Nanobody variants against a Rotaria pentatricopeptide repeat protein

The target was a pentatricopeptide repeat-containing protein from Rotaria.

Target sequence: MLLFKINSYSIYRFQRLVSLYQKNNEILSISSSMKLNAALKKLLDSKQYKEALDLFDQKFEICTDFTIDMAIKACTMSNDYKRGFNIQKRLSSNSLNNPFIQVSLIRLYMQYGDVDSATRLFSSTAKKSNYIYTAMFKG

Starting nanobody, numbered sequentially along the chain: QLQLVESGGGLVQAGGSMRLSCAASGTLEIIQMGWHRQAPGKQRELVAKIFFKRITYDDSVKGRFTISRDNTKNTVYLQMNSLKVEDTAVYYCAAKTLENPGENYWGQGTQVTVSS

In silico complex, binder last:
């Protein structure tokens, strides 16, 4: 009975500490990602694509799908196709299923001239939007 | 808010060496540090910069100047060797931050004078 009280109290304190640690890490990650997105947007707006891509590579662990989309667009705008294809290889399946990332990848392949890769990506998308059709049609 | 404090300037004979230092203090996250210089009657020009692992030099100083950075102290160094009279200028520390990545923060400058 005393042993159960000690074990329950210790488990409660540990679970509370773990929960607080996880919430603090989530808050810090969201704030850092927002700063990175704002910095990348400023660099893209000033056409500093190489700097944006270098920053993206340095901060990849905190990138969101919005960050990834900006990086792929920067690759297209700067004709850095090799880096753009490498970004695709590093994406999670959740990010690859994001329609905005799919459109940006299709545009990258179409501008590069790899219509086969763009068509495969278009065919594999679970959701077809006007932007995906427009990216293929303009290519 | 970011403060940049340069040190290490002065008078040196042609062919000599000099090391400049720039310490950054403040709460902003620094993503690039570098050095610019302004000779009398000229515009301020890039000398060297370091962006993470990528280093860039102006062609006029390549092979003679070396930029390095101590990330633990937010300090950048410029080792200047084989100095020429043409290197005479006010040298300015520059930094770019994550919060404002397109604009430089500037130090107050340090005079480097190379005598023949």
């Amino acid at each position: 009975m005393l042993l159960f009280k000690i074990n329950s109290y210790s488990i409660y304190r540990f679970q509370r500490l773990v929960s607080l640690y996880q919430k603090n890490n989530e808050i810090l990650s969201i704030s850092s990602s927002m700063k990175l997105n704002a910095a990348l947007k400023k660099l893209l707006d000033s056409k500093q694509y190489k700097e944006a891509l270098d920053l993206f590579d340095q901060k990849f662990e905190i990138c969101t799908d919005f960050t990834i989309d900006m990086a792929i667009k920067a690759c297209t705008m700067s004709n850095d196709y090799k880096r753009g294809f490498n970004i695709q290889k590093r994406l999670s399946s959740n990010s690859l299923n994001n329609p905005f990332i799919q459109v940006s990848l299709i545009r990258l392949y179409m501008q590069y001239g790899d219509v086969d890769s763009a068509t495969r990506l278009f065919s594999s998308t679970a959701k077809k939007s006007n932007y995906i059709y427009t990216a293929m049609f303009k290519g | 808010q970011l403060q940049l404090v340069e040190s290490g300037g002065g008078l040196v004979q042609a062919g000599g060496s000099m090391r400049l230092s720039c310490a950054a203090s403040g709460t902003l996250e620094i993503i690039q540090m570098g050095w610019h210089r302004q000779a009398p009657g000229k515009q301020r020009e890039l000398v060297a910069k370091i962006f993470f692992k990528r280093i860039t030099y102006d062609d006029s100083v390549k092979g003679r100047f070396t930029i390095s950075r101590d990330n633990t102290k937010n300090t950048v160094y410029l080792q200047m060797n084989s100095l020429k009279v043409e290197d005479t200028a006010v040298y300015y520390c520059a930094a770019k931050t994550l919060e404002n990545p397109g604009e430089n923060y500037w130090g107050q400058g340090t005079q480097v004078t190379v005598s023949s």

All structures and binding outcomes described here were predicted by computer, and none was measured.

Round 1 made the mutation F52->L in the nanobody's CDR2, and predicted binding was stronger than for the starting design. Phenylalanine had rested against target L55 and Q58. Leucine kept both and also reached target D54, although nanobody F51 lost its contact with L55. The smaller, branched side chain may have fitted this helical surface better. The variant became the current lead.

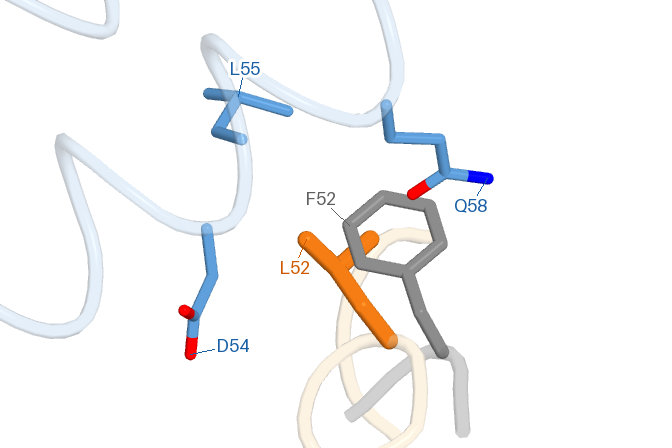
F52->L is shown with target D54, L55 and Q58, with the old side chain gray, the new one orange and target residues blue. Dashes in these pictures mark polar contacts in a single prediction; only those that persist from model to model count as bonds in the text.

In round 2, L52->P, placed in the current lead, shifted predicted binding sharply for the worse. Leucine had covered target D54, L55 and Q58, whereas the proline variant could not be positioned reliably. Proline has little reach and restricts the backbone, either of which might have disturbed CDR2. Leucine stayed.

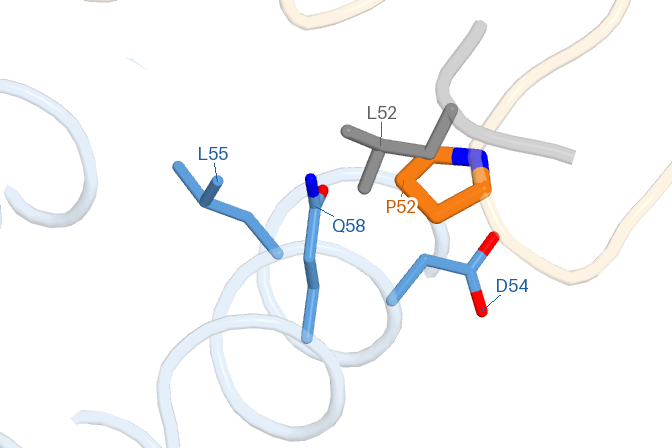
L52->P is shown with target D54, L55 and Q58.

Round 3 modeled L52->Q, which appeared to impair binding severely. No dependable binding arrangement emerged, so there were no new contacts to inspect. Glutamine is close to leucine in size but ends in a polar amide, suggesting that the patch around target L55 needed a nonpolar partner. The mutation was dropped.

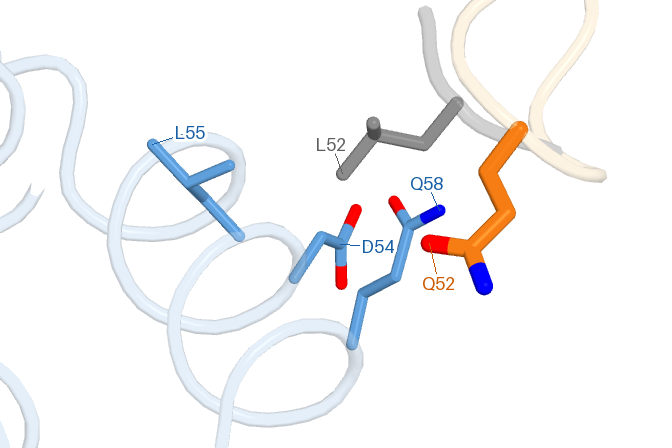
The L52->Q variant is laid onto the earlier design's pose, beside target D54, L55 and Q58.

In round 4, predicted binding for I31->L, in CDR1, was stronger than for the current lead. Isoleucine had only grazed target L55, while leucine settled against it. The two are isomers, but leucine branches one carbon farther from the backbone, which probably brought its bulk closer to the target's hydrophobic side chain. The mutation was carried forward alongside F52->L.

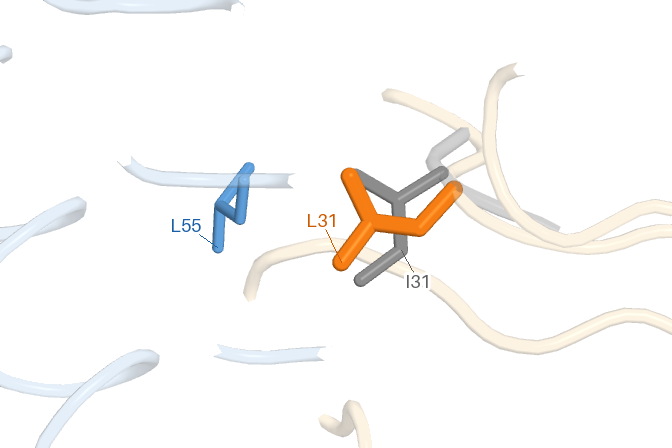
I31->L is shown with target L55.

Round 5 placed F51->H in CDR2, and computed binding fell steeply. Phenylalanine had lain against target E51 and D54, but with histidine the placement of the nanobody became uncertain. Histidine is also aromatic, so its smaller size or greater polarity may have been the problem. The current lead kept phenylalanine.

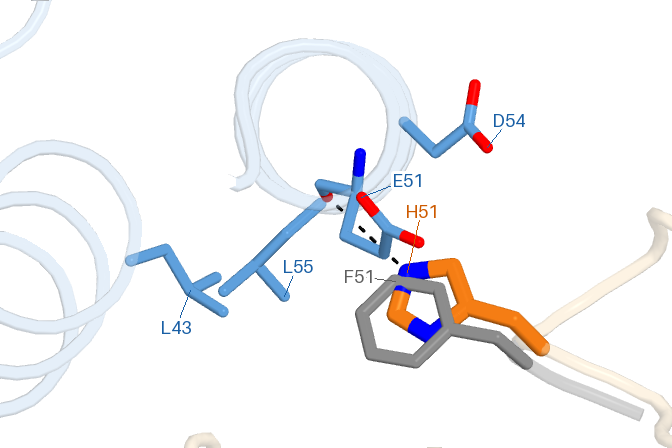
F51->H is shown with target L43, E51, D54 and L55.

Round 6 modeled G102->V in CDR3, and it appeared to enhance binding. Glycine, which has no side chain, had made no consistent contact. Valine nestled against target K42, L43 and S46. The gain plausibly came from covering nonpolar surface on that leucine and on the lysine's hydrocarbon stem. This mutation joined the other two in the current lead.

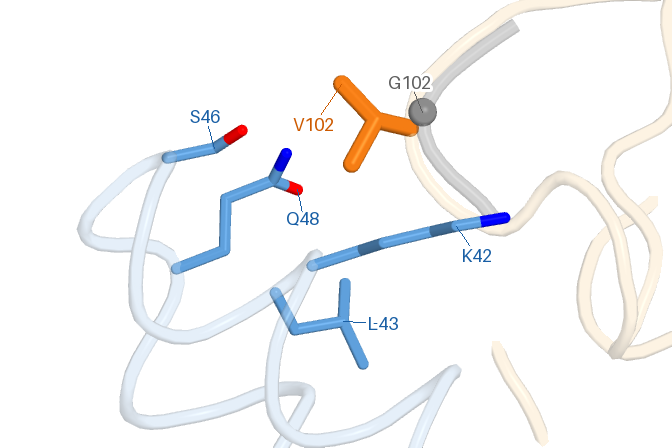
G102->V is shown with target K42, L43, S46 and Q48.

In round 7, predicted binding for R54->S, in CDR2, was about level with the current lead. Arginine had formed a salt bridge with target D54 and leaned on target K50, but it also sat near the positive charges of that lysine and target R83. Serine instead hydrogen bonded to K50, and nanobody F51 lost contact with target D54. Lost attraction and relieved repulsion may have cancelled. Arginine was retained.

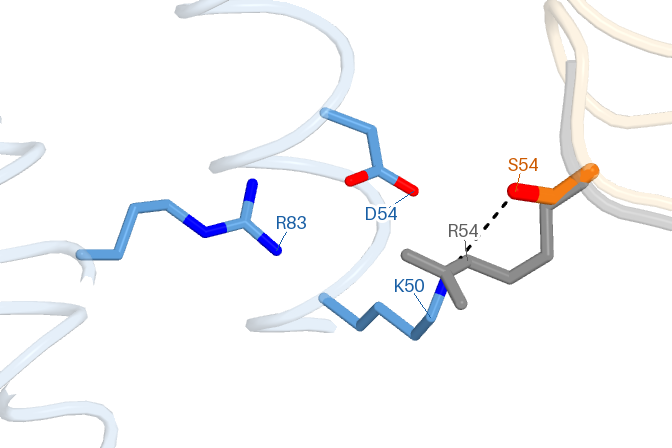
R54->S is shown with target K50, D54 and R83.

In round 8, V102->L left modeled binding about where it was. Leucine touched target K42, L43 and S46, just as valine had. The site seemed to have room for the extra carbon without rewarding it, and valine stayed.

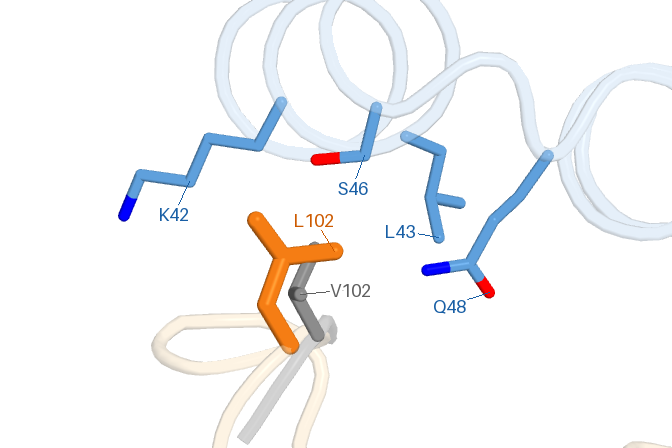
V102->L is shown with target K42, L43, S46 and Q48.

Round 9 modeled P101->D in CDR3, which appeared to weaken binding greatly. Proline had fitted against target A39, K42 and L43, and aspartate kept only A39 and L43. Nearby, nanobody L98 lost target A39, and nanobody V102 lost target L43 and S46. Proline's rigid ring may have held the loop in shape, and a charge probably suited this largely nonpolar patch poorly. Proline was kept.

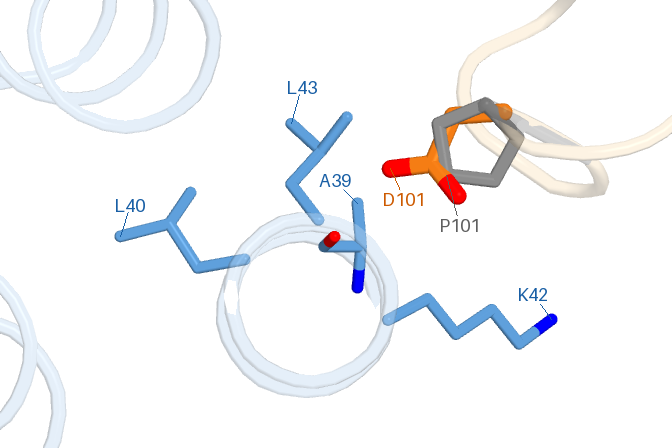
P101->D is shown with target A39, L40, K42 and L43.

In round 10, computed binding for L98->I, in CDR3, roughly matched the current lead. Leucine had touched target A39 and L55, whereas isoleucine lay against target K35. The new contact may have offset those lost, though the contacts alone did not settle this. The current lead was unchanged.

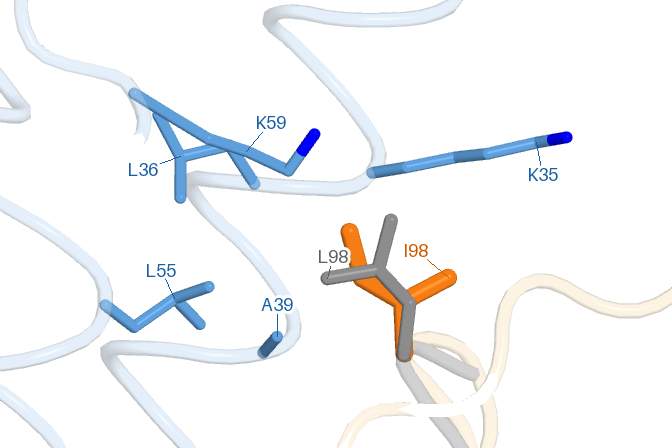
L98->I is shown with target K35, L36, A39, L55 and K59.

Round 11 placed E99->D in CDR3, leaving predicted binding essentially unmoved. The shorter aspartate gave up glutamate's salt bridge with target K35 but preserved the backbone hydrogen bond to target K42. That bridge apparently contributed little, as is common when water competes for the charged groups. Glutamate remained.

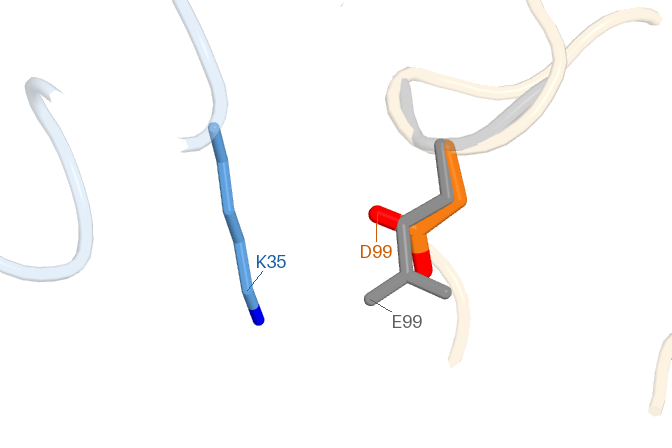
E99->D is shown with target K35.

Round 12 modeled K49->N in CDR2, and binding appeared largely unaffected. Lysine had only brushed target E51, and asparagine had no regular partner on the target. Although lysine and glutamate carry opposite charges, there seemed to be little interaction to lose. The mutation was not adopted.

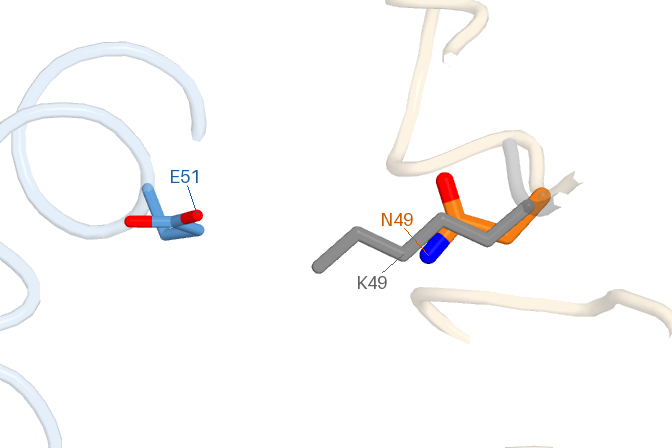
K49->N is shown with target E51.

In round 13, predicted binding for F51->I was far weaker than for the current lead. Isoleucine scarcely reached target E51 and D54, where the phenyl ring had rested. Nanobody L52 also lost target L55, and nanobody E99 lost its salt bridge with target K35. Together with the histidine result, this suggested that the position needed a side chain that was at once large, flat and nonpolar. Phenylalanine stayed.

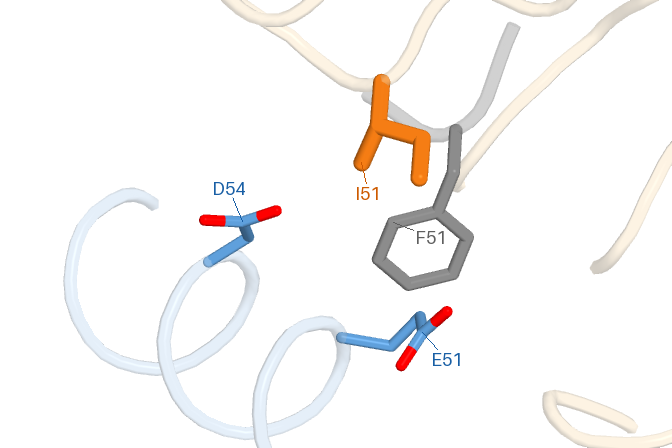
F51->I is shown with target E51 and D54.

In round 14, L31->G, placed in the current lead, lowered expected binding drastically. It removed the side chain that had met target L55, and no trustworthy complex was obtained. The order of leucine, then isoleucine, then glycine fitted a need for nonpolar reach toward L55, though glycine might also have loosened CDR1. Leucine was retained.

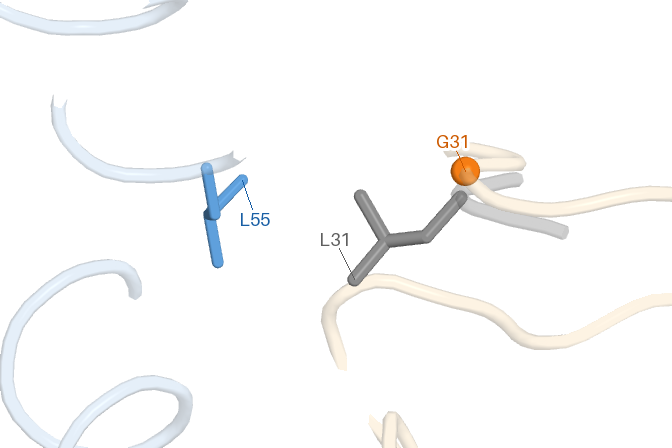
L31->G is shown with target L55.

Round 15 modeled P101->E, which appeared to impair binding heavily. Glutamate still touched target A39, K42 and L43, as proline had. Elsewhere, however, nanobody F51 lost target D54, nanobody L98 lost target A39, and nanobody E99 lost its backbone hydrogen bond to target K42. As with aspartate, the disturbance seemed to spread beyond the mutated position. Proline remained.

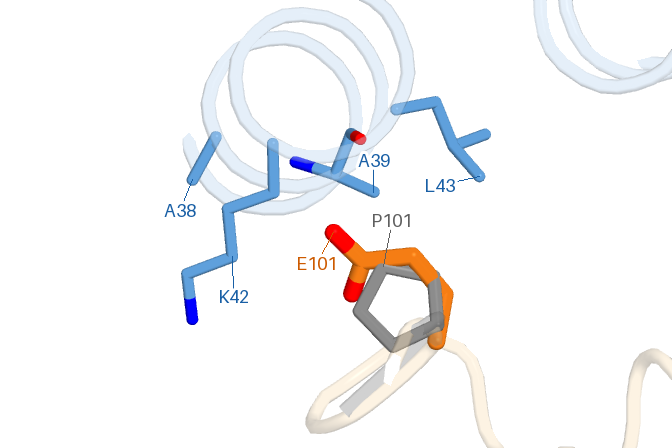
P101->E is shown with target A38, A39, K42 and L43.

In round 16, predicted binding for V102->I was on a par with the current lead. Isoleucine kept valine's contacts with target K42 and L43 but not S46. Since valine, leucine and isoleucine fared alike, covering K42 and L43 probably mattered more than the exact branching. Valine was kept.

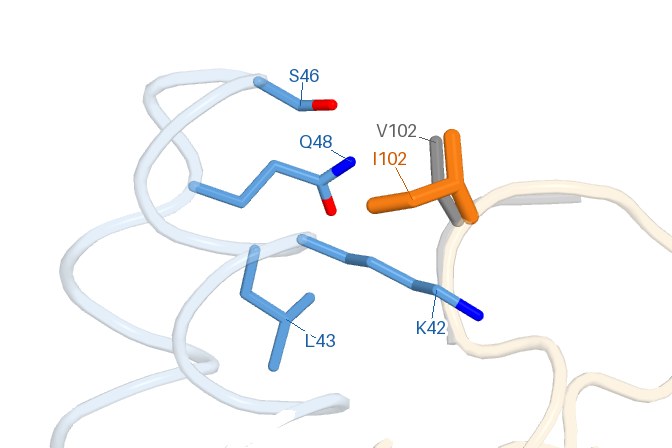
V102->I is shown with target K42, L43, S46 and Q48.

Round 17 placed L52->K in the current lead, and computed binding became much worse. Leucine had sat against target D54, L55 and Q58, but the lysine variant had no credible placement. Although lysine might have paired with target D54, the result echoed that for glutamine and suggested that nonpolar contact mattered more here. The mutation was discarded.

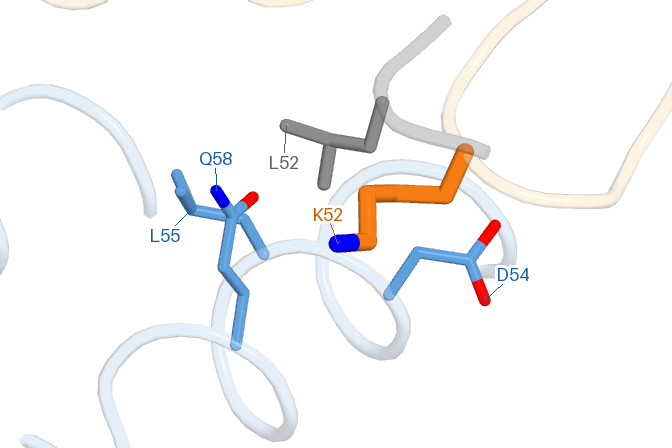
L52->K is shown with target D54, L55 and Q58.

The best design overall combined I31->L, F52->L and G102->V. Its predicted binding was far better than that of the starting nanobody, and its interface was modeled with confidence.

Final sequence: QLQLVESGGGLVQAGGSMRLSCAASGTLEILQMGWHRQAPGKQRELVAKIFLKRITYDDSVKGRFTISRDNTKNTVYLQMNSLKVEDTAVYYCAAKTLENPVENYWGQGTQVTVSS

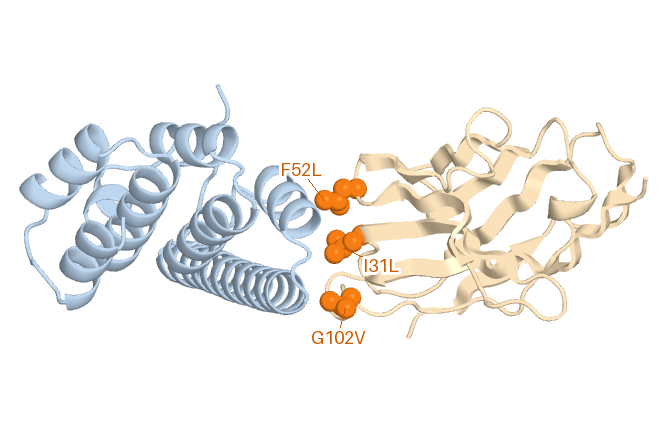
The final complex is shown with the target pale blue, the nanobody pale orange and the side chains from I31->L, F52->L and G102->V as orange spheres.

For this target, the predictions favored well-fitted nonpolar side chains on two neighboring helical patches. On the patch formed by target E51, D54, L55 and Q58, they favored leucine at nanobody positions 31 and 52, both meeting L55, and phenylalanine at position 51. On the patch formed by target A39, K42, L43 and S46, they favored proline at nanobody position 101 and a branched hydrophobic residue at 102, where valine, leucine and isoleucine served about equally. Nanobody positions 49, 54, 98 and 99 each tolerated the one substitution tried, even when it removed a salt bridge. Nanobody E29 paired with target K59 but was never varied, so its importance remained unknown.

The predictions argued against glycine at nanobody positions 31 and 102, histidine or isoleucine at 51, proline, glutamine or lysine at 52, and acidic residues at 101. Even beside an oppositely charged target residue, they favored keeping the nonpolar contact at 52 and 101 over introducing a charge.